Designing a minibinder against dihydrofolate reductase

The surface this binder covers on Hyphomicrobiales dihydrofolate reductase includes the face of a sheet, neighbouring loops and a strand near the end of the chain. Structures and binding effects here are all model predictions, and experiments might show something different.

Target: MPDIPVLQRFLITLTRIITSFDRGSTLSEIRVRLPSATSLVARSAESHVIGRDNRLPWHLRTDLKKFRQRTEGHVIIMGRRTFESIGRPLPNRTNIVLSRSEVDAPGVEWASNVETALLLAETKSILLQKKDFFVIGGEQIYTMFLPYINKVFLTEVHDRGISGDARFDVNFGANEWDQFRKDDYKKSDFDEYDFSMICYMRKINVQRTVFRDKFLKSNPALVGLIEPYLEVVIKSEPERQLELESV

Starting binder: MKAKLTFKDEDGNRYFVTLDLDTKTHFAKNQDGEIVSENQPFFSARIGDILYVVLFIDDDLFFFIINLKKKDLLVLEITPDEYNRIHPLFD

Here is the predicted structure of the unmutated complex.
Amino acid sequence: MPDIPVLQRFLITLTRIITSFDRGSTLSEIRVRLPSATSLVARSAESHVIGRDNRLPWHLRTDLKKFRQRTEGHVIIMGRRTFESIGRPLPNRTNIVLSRSEVDAPGVEWASNVETALLLAETKSILLQKKDFFVIGGEQIYTMFLPYINKVFLTEVHDRGISGDARFDVNFGANEWDQFRKDDYKKSDFDEYDFSMICYMRKINVQRTVFRDKFLKSNPALVGLIEPYLEVVIKSEPERQLELESV
Amino acid sequence: MKAKLTFKDEDGNRYFVTLDLDTKTHFAKNQDGEIVSENQPFFSARIGDILYVVLFIDDDLFFFIINLKKKDLLVLEITPDEYNRIHPLFD
């Protein structure tokens, strides 16, 4: 059961939302919210391999299509080796490349450290009105950003002995992560292996909260664009319905 | 016991959701009749007459506040950061 003080604060918040809803008042559509820091990763289920010689050790067209669908129009963060492996900025996305050495390429936003990359990703995502920015690898990038990650979209490739030289060796314990979705896919002409697409949500994200607070304090020009205590309001429609059925 | 919910998201997309309260799974279709969730979990907590539900439809997280007595529904599309604030409700 939730702790009583936490539950009381939660109920006070819900009461304010419900009271606003019952009066029919809406702050319609002013939603300035901090984006989710989301890792997109595909790994082998057994060995947690994500790459071999700077390439994926599988071909999964379905996973690639979902990757494009999720990242289109969004901010993406990658390391230099991943950028060089792709060979060009991914089109229709804001490409941030994390590297100690400057990356001077058309269509790239360079960041020399994690905090700079996070600052760019937060700012750009807010201006683009996107709910996520994505961390797309490689291994060191996933590791460096993991403390800040709210959510992981994980593809687990069901293999028999995929080997490689890069890993995403994260264990999703129930004390830290909730599994919100799992979709299973079969091998086909387009997908070399059986695989699962899973969504994990972090329960407690202290590092993300601390960064967010520093970000807001350090960016006074953005404070006027980000309302404190943003309210999420979904306008009631006449066709909203609830039916309870007993068998 | 099943609960059927119909609602629109912030973009005007309509969803038809069935919650199976015995199995703690949900099924959802969009307005075009396409299945967007099938046999997927949801989390719930009941406090008195209020049922709280969190689930994923497509890539979006939804928080439902259901008054079982008044048969009233509030839907909030929430971020992972907002989920962090409410997750103790479901522990």

Mutations are always in the binder. Each variant is made from, and compared with, the template, meaning the best design so far.

Q: What does M1R+V75Y do?

A: It is predicted to be harmless, and the template stays. At the binder's tip, Met1 rests on target Leu244, whereas Arg1 only grazes target Ser246. Strand residue Val75 hardly reaches the target, and Tyr75 makes no lasting contact. Both positions seem peripheral.

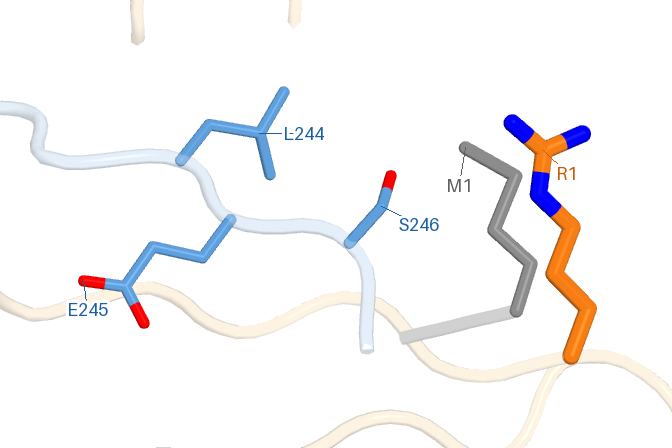
M1R near target Leu244, Glu245 and Ser246, with the old side chain gray, the new one orange and target residues blue. These views use one predicted model apiece and draw its polar contacts as dashes; a bond that most other predictions lack is treated as absent in the text.

Q: How does E77Y+E82G fare?

A: It is predicted to bind far more weakly, with no reliable placement on the target. In the template, strand residue Glu77 forms a salt bridge with target Lys131, and helix residue Glu82 forms one with target Arg33. Removing both acids from this basic patch probably matters, and glycine may also loosen the helix.

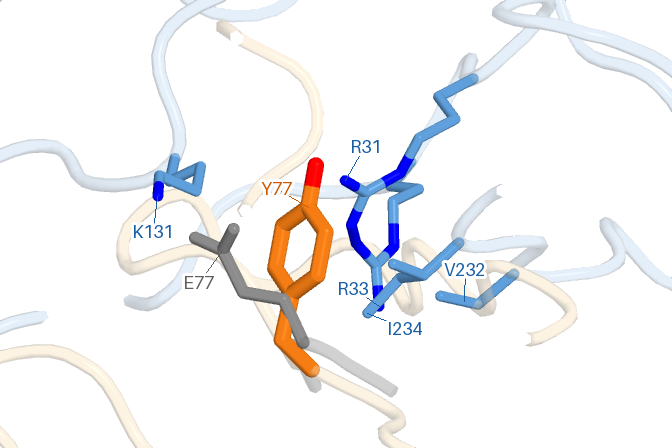
E77Y laid onto the template's pose, with target Arg31, Arg33 and Lys131.

Q: What follows from L68Y+K71R?

A: The pair is predicted to be tolerated, without gain, and is not kept. Tyr68 lies against target Leu244 as the loop's leucine did, and Arg71, like the lysine, only brushes the target. The contacts change little.

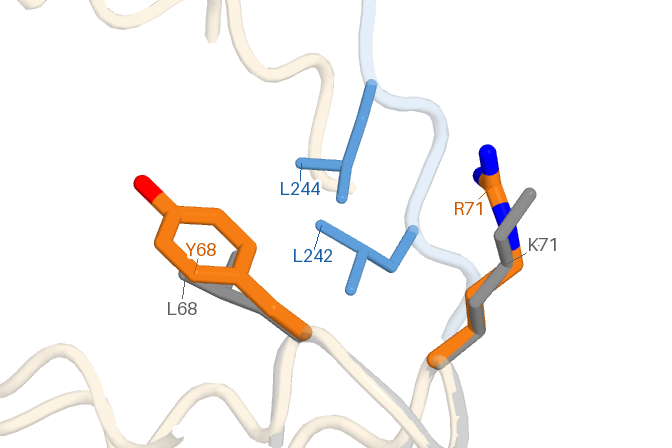
L68Y+K71R beside target Leu242 and Leu244.

Q: What is the effect of R14M+D59F?

A: The predicted effect is strongly negative, and the binding arrangement becomes uncertain. The template has salt bridges from strand residue Arg14 to target Glu239 and from loop residue Asp59 to target Arg70. Neither uncharged replacement can form one, but this variant cannot show which loss matters more.

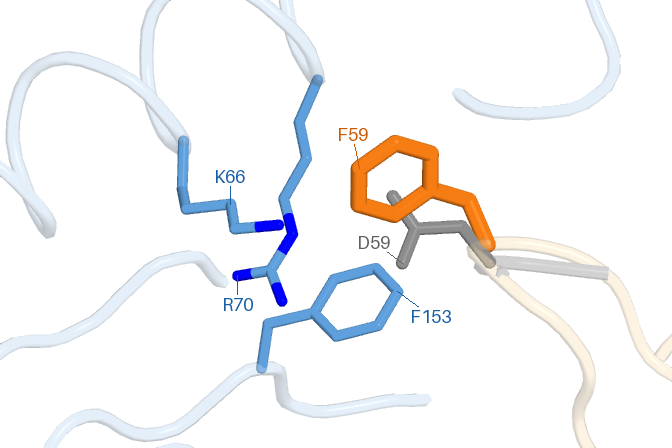
D59F with target Lys66, Arg70 and Phe153.

Q: What happens with D60V+L89N?

A: This variant is predicted to bind worse and has no dependable pose. Valine cannot keep the salt bridge from binder Asp60 to target Lys131. Leu89 has no stable target contact, though a polar replacement could disturb the binder's own helix.

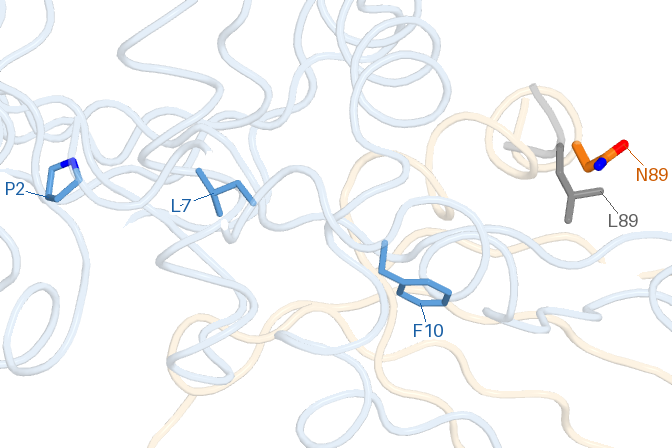
L89N with target Pro2, Leu7 and Phe10.

Q: How does L61D+N84H compare?

A: It is predicted to be harmful, and its position on the target is unclear. Strand residue Leu61 sits on target Phe180, where aspartate would plausibly be costly to bury. Helix residue Asn84 only skims the target around Lys203, and histidine's share in the result is unknown.

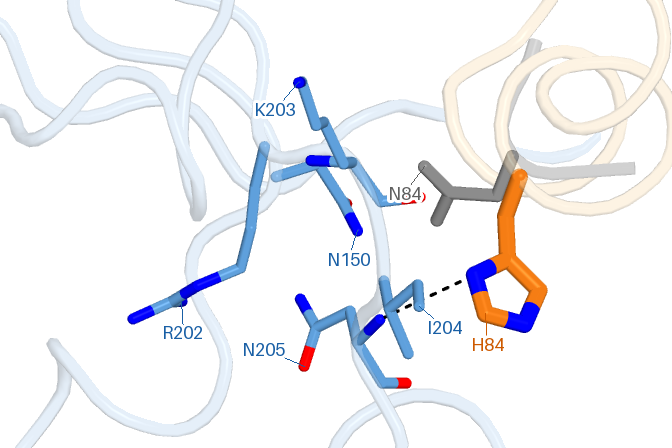
N84H near target Asn150 and Arg202 through Asn205.

Q: What about N84Q?

A: This mutation is predicted to be helpful and enters the template. Where asparagine hardly made contact, Gln84 packs against target Lys203 and Ile204 and hydrogen bonds to target Thr209 and the Asn205 backbone. One extra methylene apparently brings the same amide group within reach.

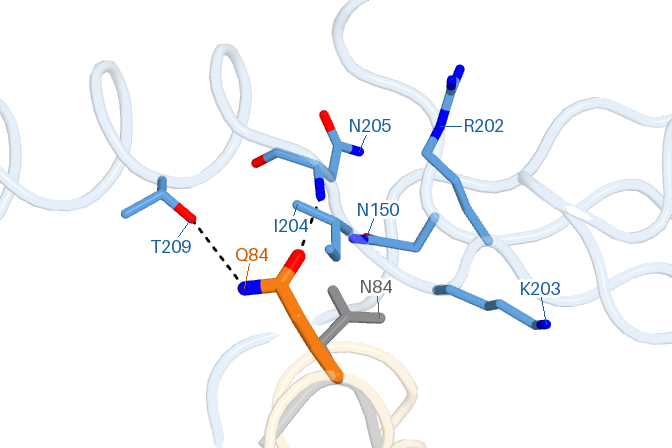
N84Q with target Lys203, Ile204, Asn205 and Thr209.

Q: What does L55K+D58Y do?

A: The pair is predicted to be very damaging, leaving no trustworthy pose. Binder Leu55 and Asp58 have only glancing contact with target Phe180 and Arg181, respectively, so the contacts do not explain the result. Lysine in a hydrophobic strand position might upset the binder's fold.

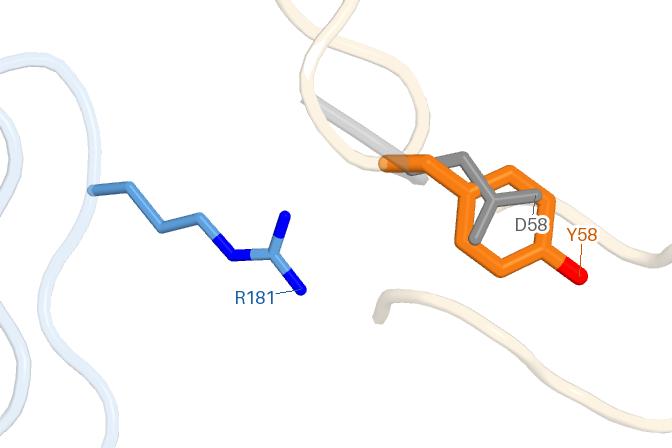
D58Y beside target Arg181.

Q: How does F42Q fare?

A: It is predicted to bind much worse. Loop residue Phe42 has no lasting target contact, while Gln42 lies against target Phe180 and hydrogen bonds to its backbone. However, the binder shifts, and its Ser37 and Gln40 lose contacts with target Arg181 and Lys182. The phenylalanine may support the shape that aligns those residues.

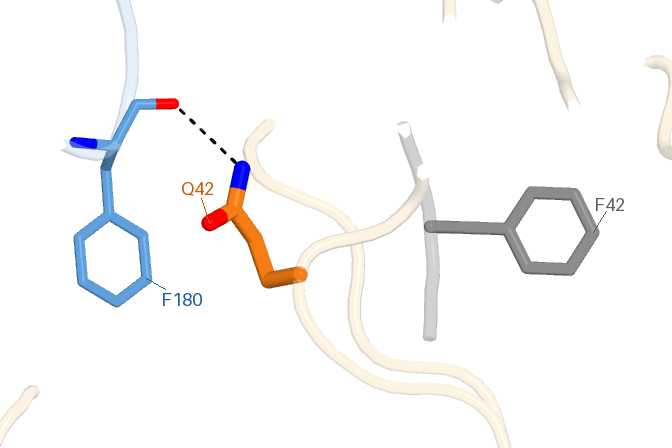
F42Q at target Phe180, with the old binder laid onto the new pose.

Q: What comes of H87R?

A: The predicted effect is negative. Helix residue His87 nestles against target Lys203 and Ile204 and hydrogen bonds to the Lys203 backbone. Arg87 trades that bond and the Ile204 contact for a salt bridge with target Asp178. It also puts positive charge beside Lys203, which loses its salt bridge with binder Asp91, so the new attraction seems outweighed.

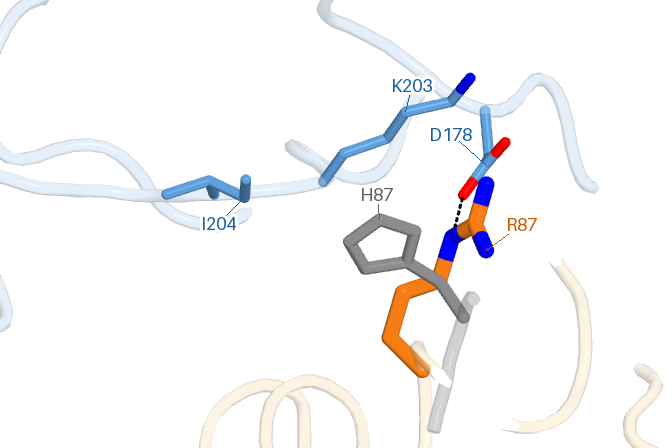
H87R among target Asp178, Lys203 and Ile204.

Q: What is the effect of Q40E+V75F?

A: Binding is predicted to be far weaker. Strand residue Gln40 hydrogen bonds to target Asp183 and the Lys182 backbone. Glu40 gains a salt bridge with target Arg181, but cannot donate those hydrogen bonds and brings negative charge close to Asp183. Phe75 makes no steady contact. Since Tyr75 seemed tolerable earlier, glutamate is the likelier cause.

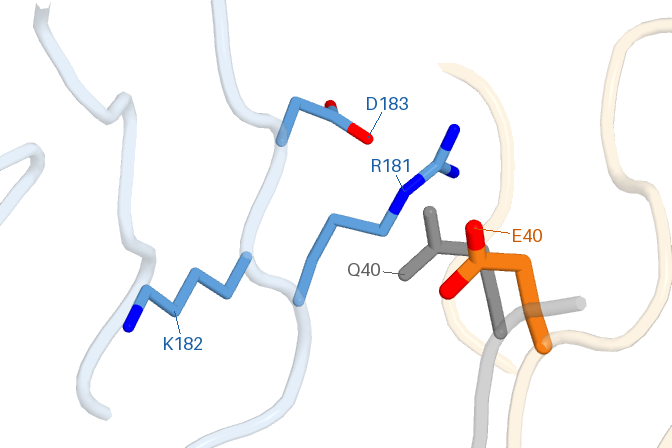
Q40E with target Arg181, Lys182 and Asp183.

Q: How does R14A+D59E compare?

A: It is predicted to bind about as well, so the template is unchanged. Ala14 gives up the salt bridge with target Glu239, while Glu59 keeps the one with target Arg70. This suggests that R14M+D59F suffered mainly from replacing the acid at position 59.

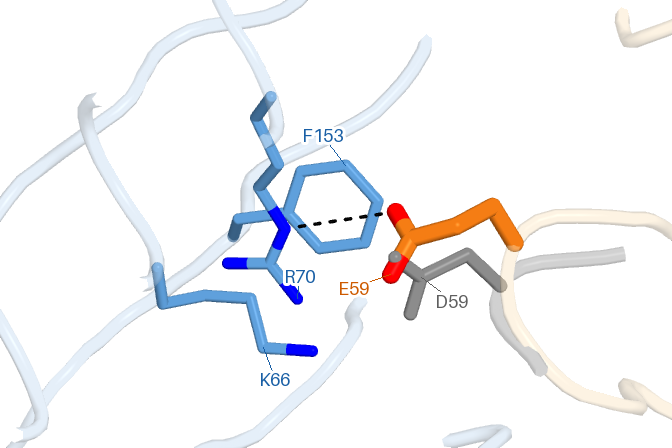
D59E with target Lys66, Arg70 and Phe153.

Q: What happens with K2R+P80A?

A: The variant is predicted to bind more tightly and becomes the template. Ala80, just before the binder's helix, keeps proline's packing against target Ser36, Asn150 and Met201 and adds a backbone hydrogen bond to Ser36. Unlike proline, alanine has a backbone NH to donate, which may explain the gain. Yet Arg2 also shifts a backbone pairing from target Glu245 to Val247, so neither mutation can take sole credit.

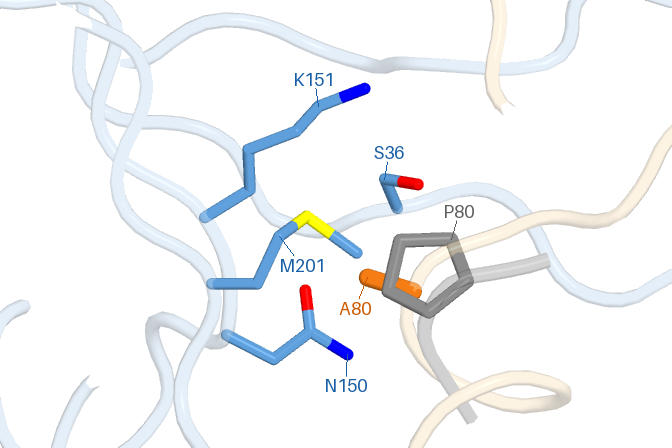
P80A with target Ser36, Asn150, Lys151 and Met201.

Q: What does D72G+H87F do?

A: The pair is predicted to be harmful. Gly72 merely brushes target Leu242, where aspartate had no stable contact. Phe87 packs against target Lys203 and adds contact with Ile204, but binder Asp81 loses its links to target Asn150 and Arg208. Either a poorer fit at position 87 or a strand loosened by glycine could be responsible.

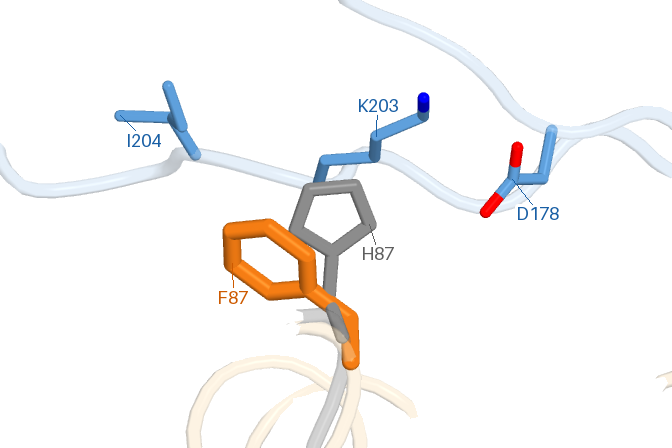
H87F with target Asp178, Lys203 and Ile204.

Q: How does D81E+R85L fare?

A: It is predicted to be advantageous, and both helix mutations are kept. Binder Asp81 pairs with target Arg208 but lies near target Glu122. The longer Glu81 escapes that like charge and reaches both Arg208 and Arg212. Binder Arg85 sits close to target Arg212, another like charge, whereas Leu85 settles against target Leu7, Phe10 and Leu11. Binder Ile65 and Asn67 also gain contact with target Phe21. Better charge matching and hydrophobic burial may both contribute.

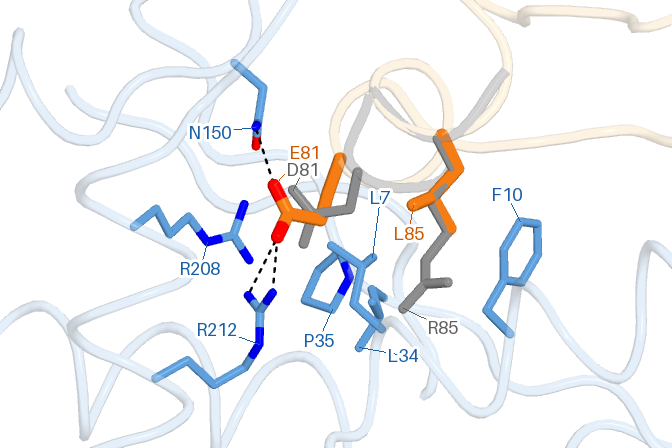
D81E+R85L with target Leu7, Phe10, Arg208 and Arg212, the old binder laid onto the new pose.

The best design overall carries K2R+P80A+D81E+N84Q+R85L. It has a confidently modelled interface and is predicted to bind far better than the starting binder.

Final binder: MRAKLTFKDEDGNRYFVTLDLDTKTHFAKNQDGEIVSENQPFFSARIGDILYVVLFIDDDLFFFIINLKKKDLLVLEITAEEYQLIHPLFD

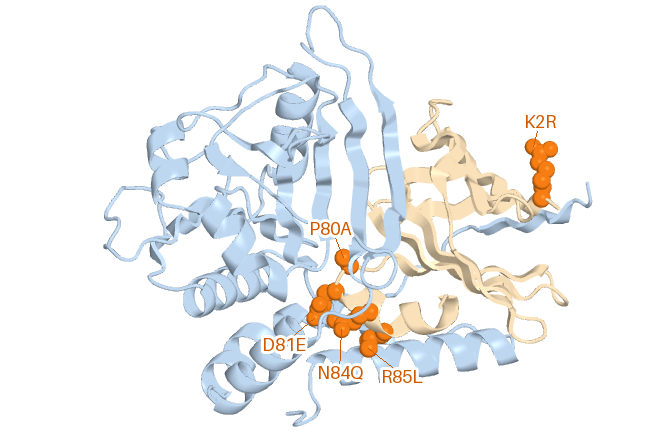
The final complex, with the target pale blue, the binder pale orange and side chains that differ from the start as orange spheres.

The predictions favor a binder that covers the target's hydrophobic patches and meets its basic residues with acids. Binder Phe43, Val54, Phe56, Leu61 and Tyr83 gather on target Phe180, leucine at 85 suits the helix bearing target Phe10, and the binder's first strand pairs with target Gln241 to Glu245 through the backbone. Acids are favored at binder positions 59, 60, 77, 81 and 82, facing target Arg70, Lys131, Arg208, Arg212 and Arg31 or Arg33, though all were tested in paired mutations.

Glutamine is favored at binder positions 40 and 84 for hydrogen bonding, along with histidine at 87 and, less certainly, alanine at 80. Positions 1, 14, 68, 71 and 75 appear more forgiving. The predictions argue against placing an acid on target Phe180 or beside Asp183, putting arginine next to target Lys203, or making binder Phe42 and possibly Leu55 polar just because they scarcely meet the target.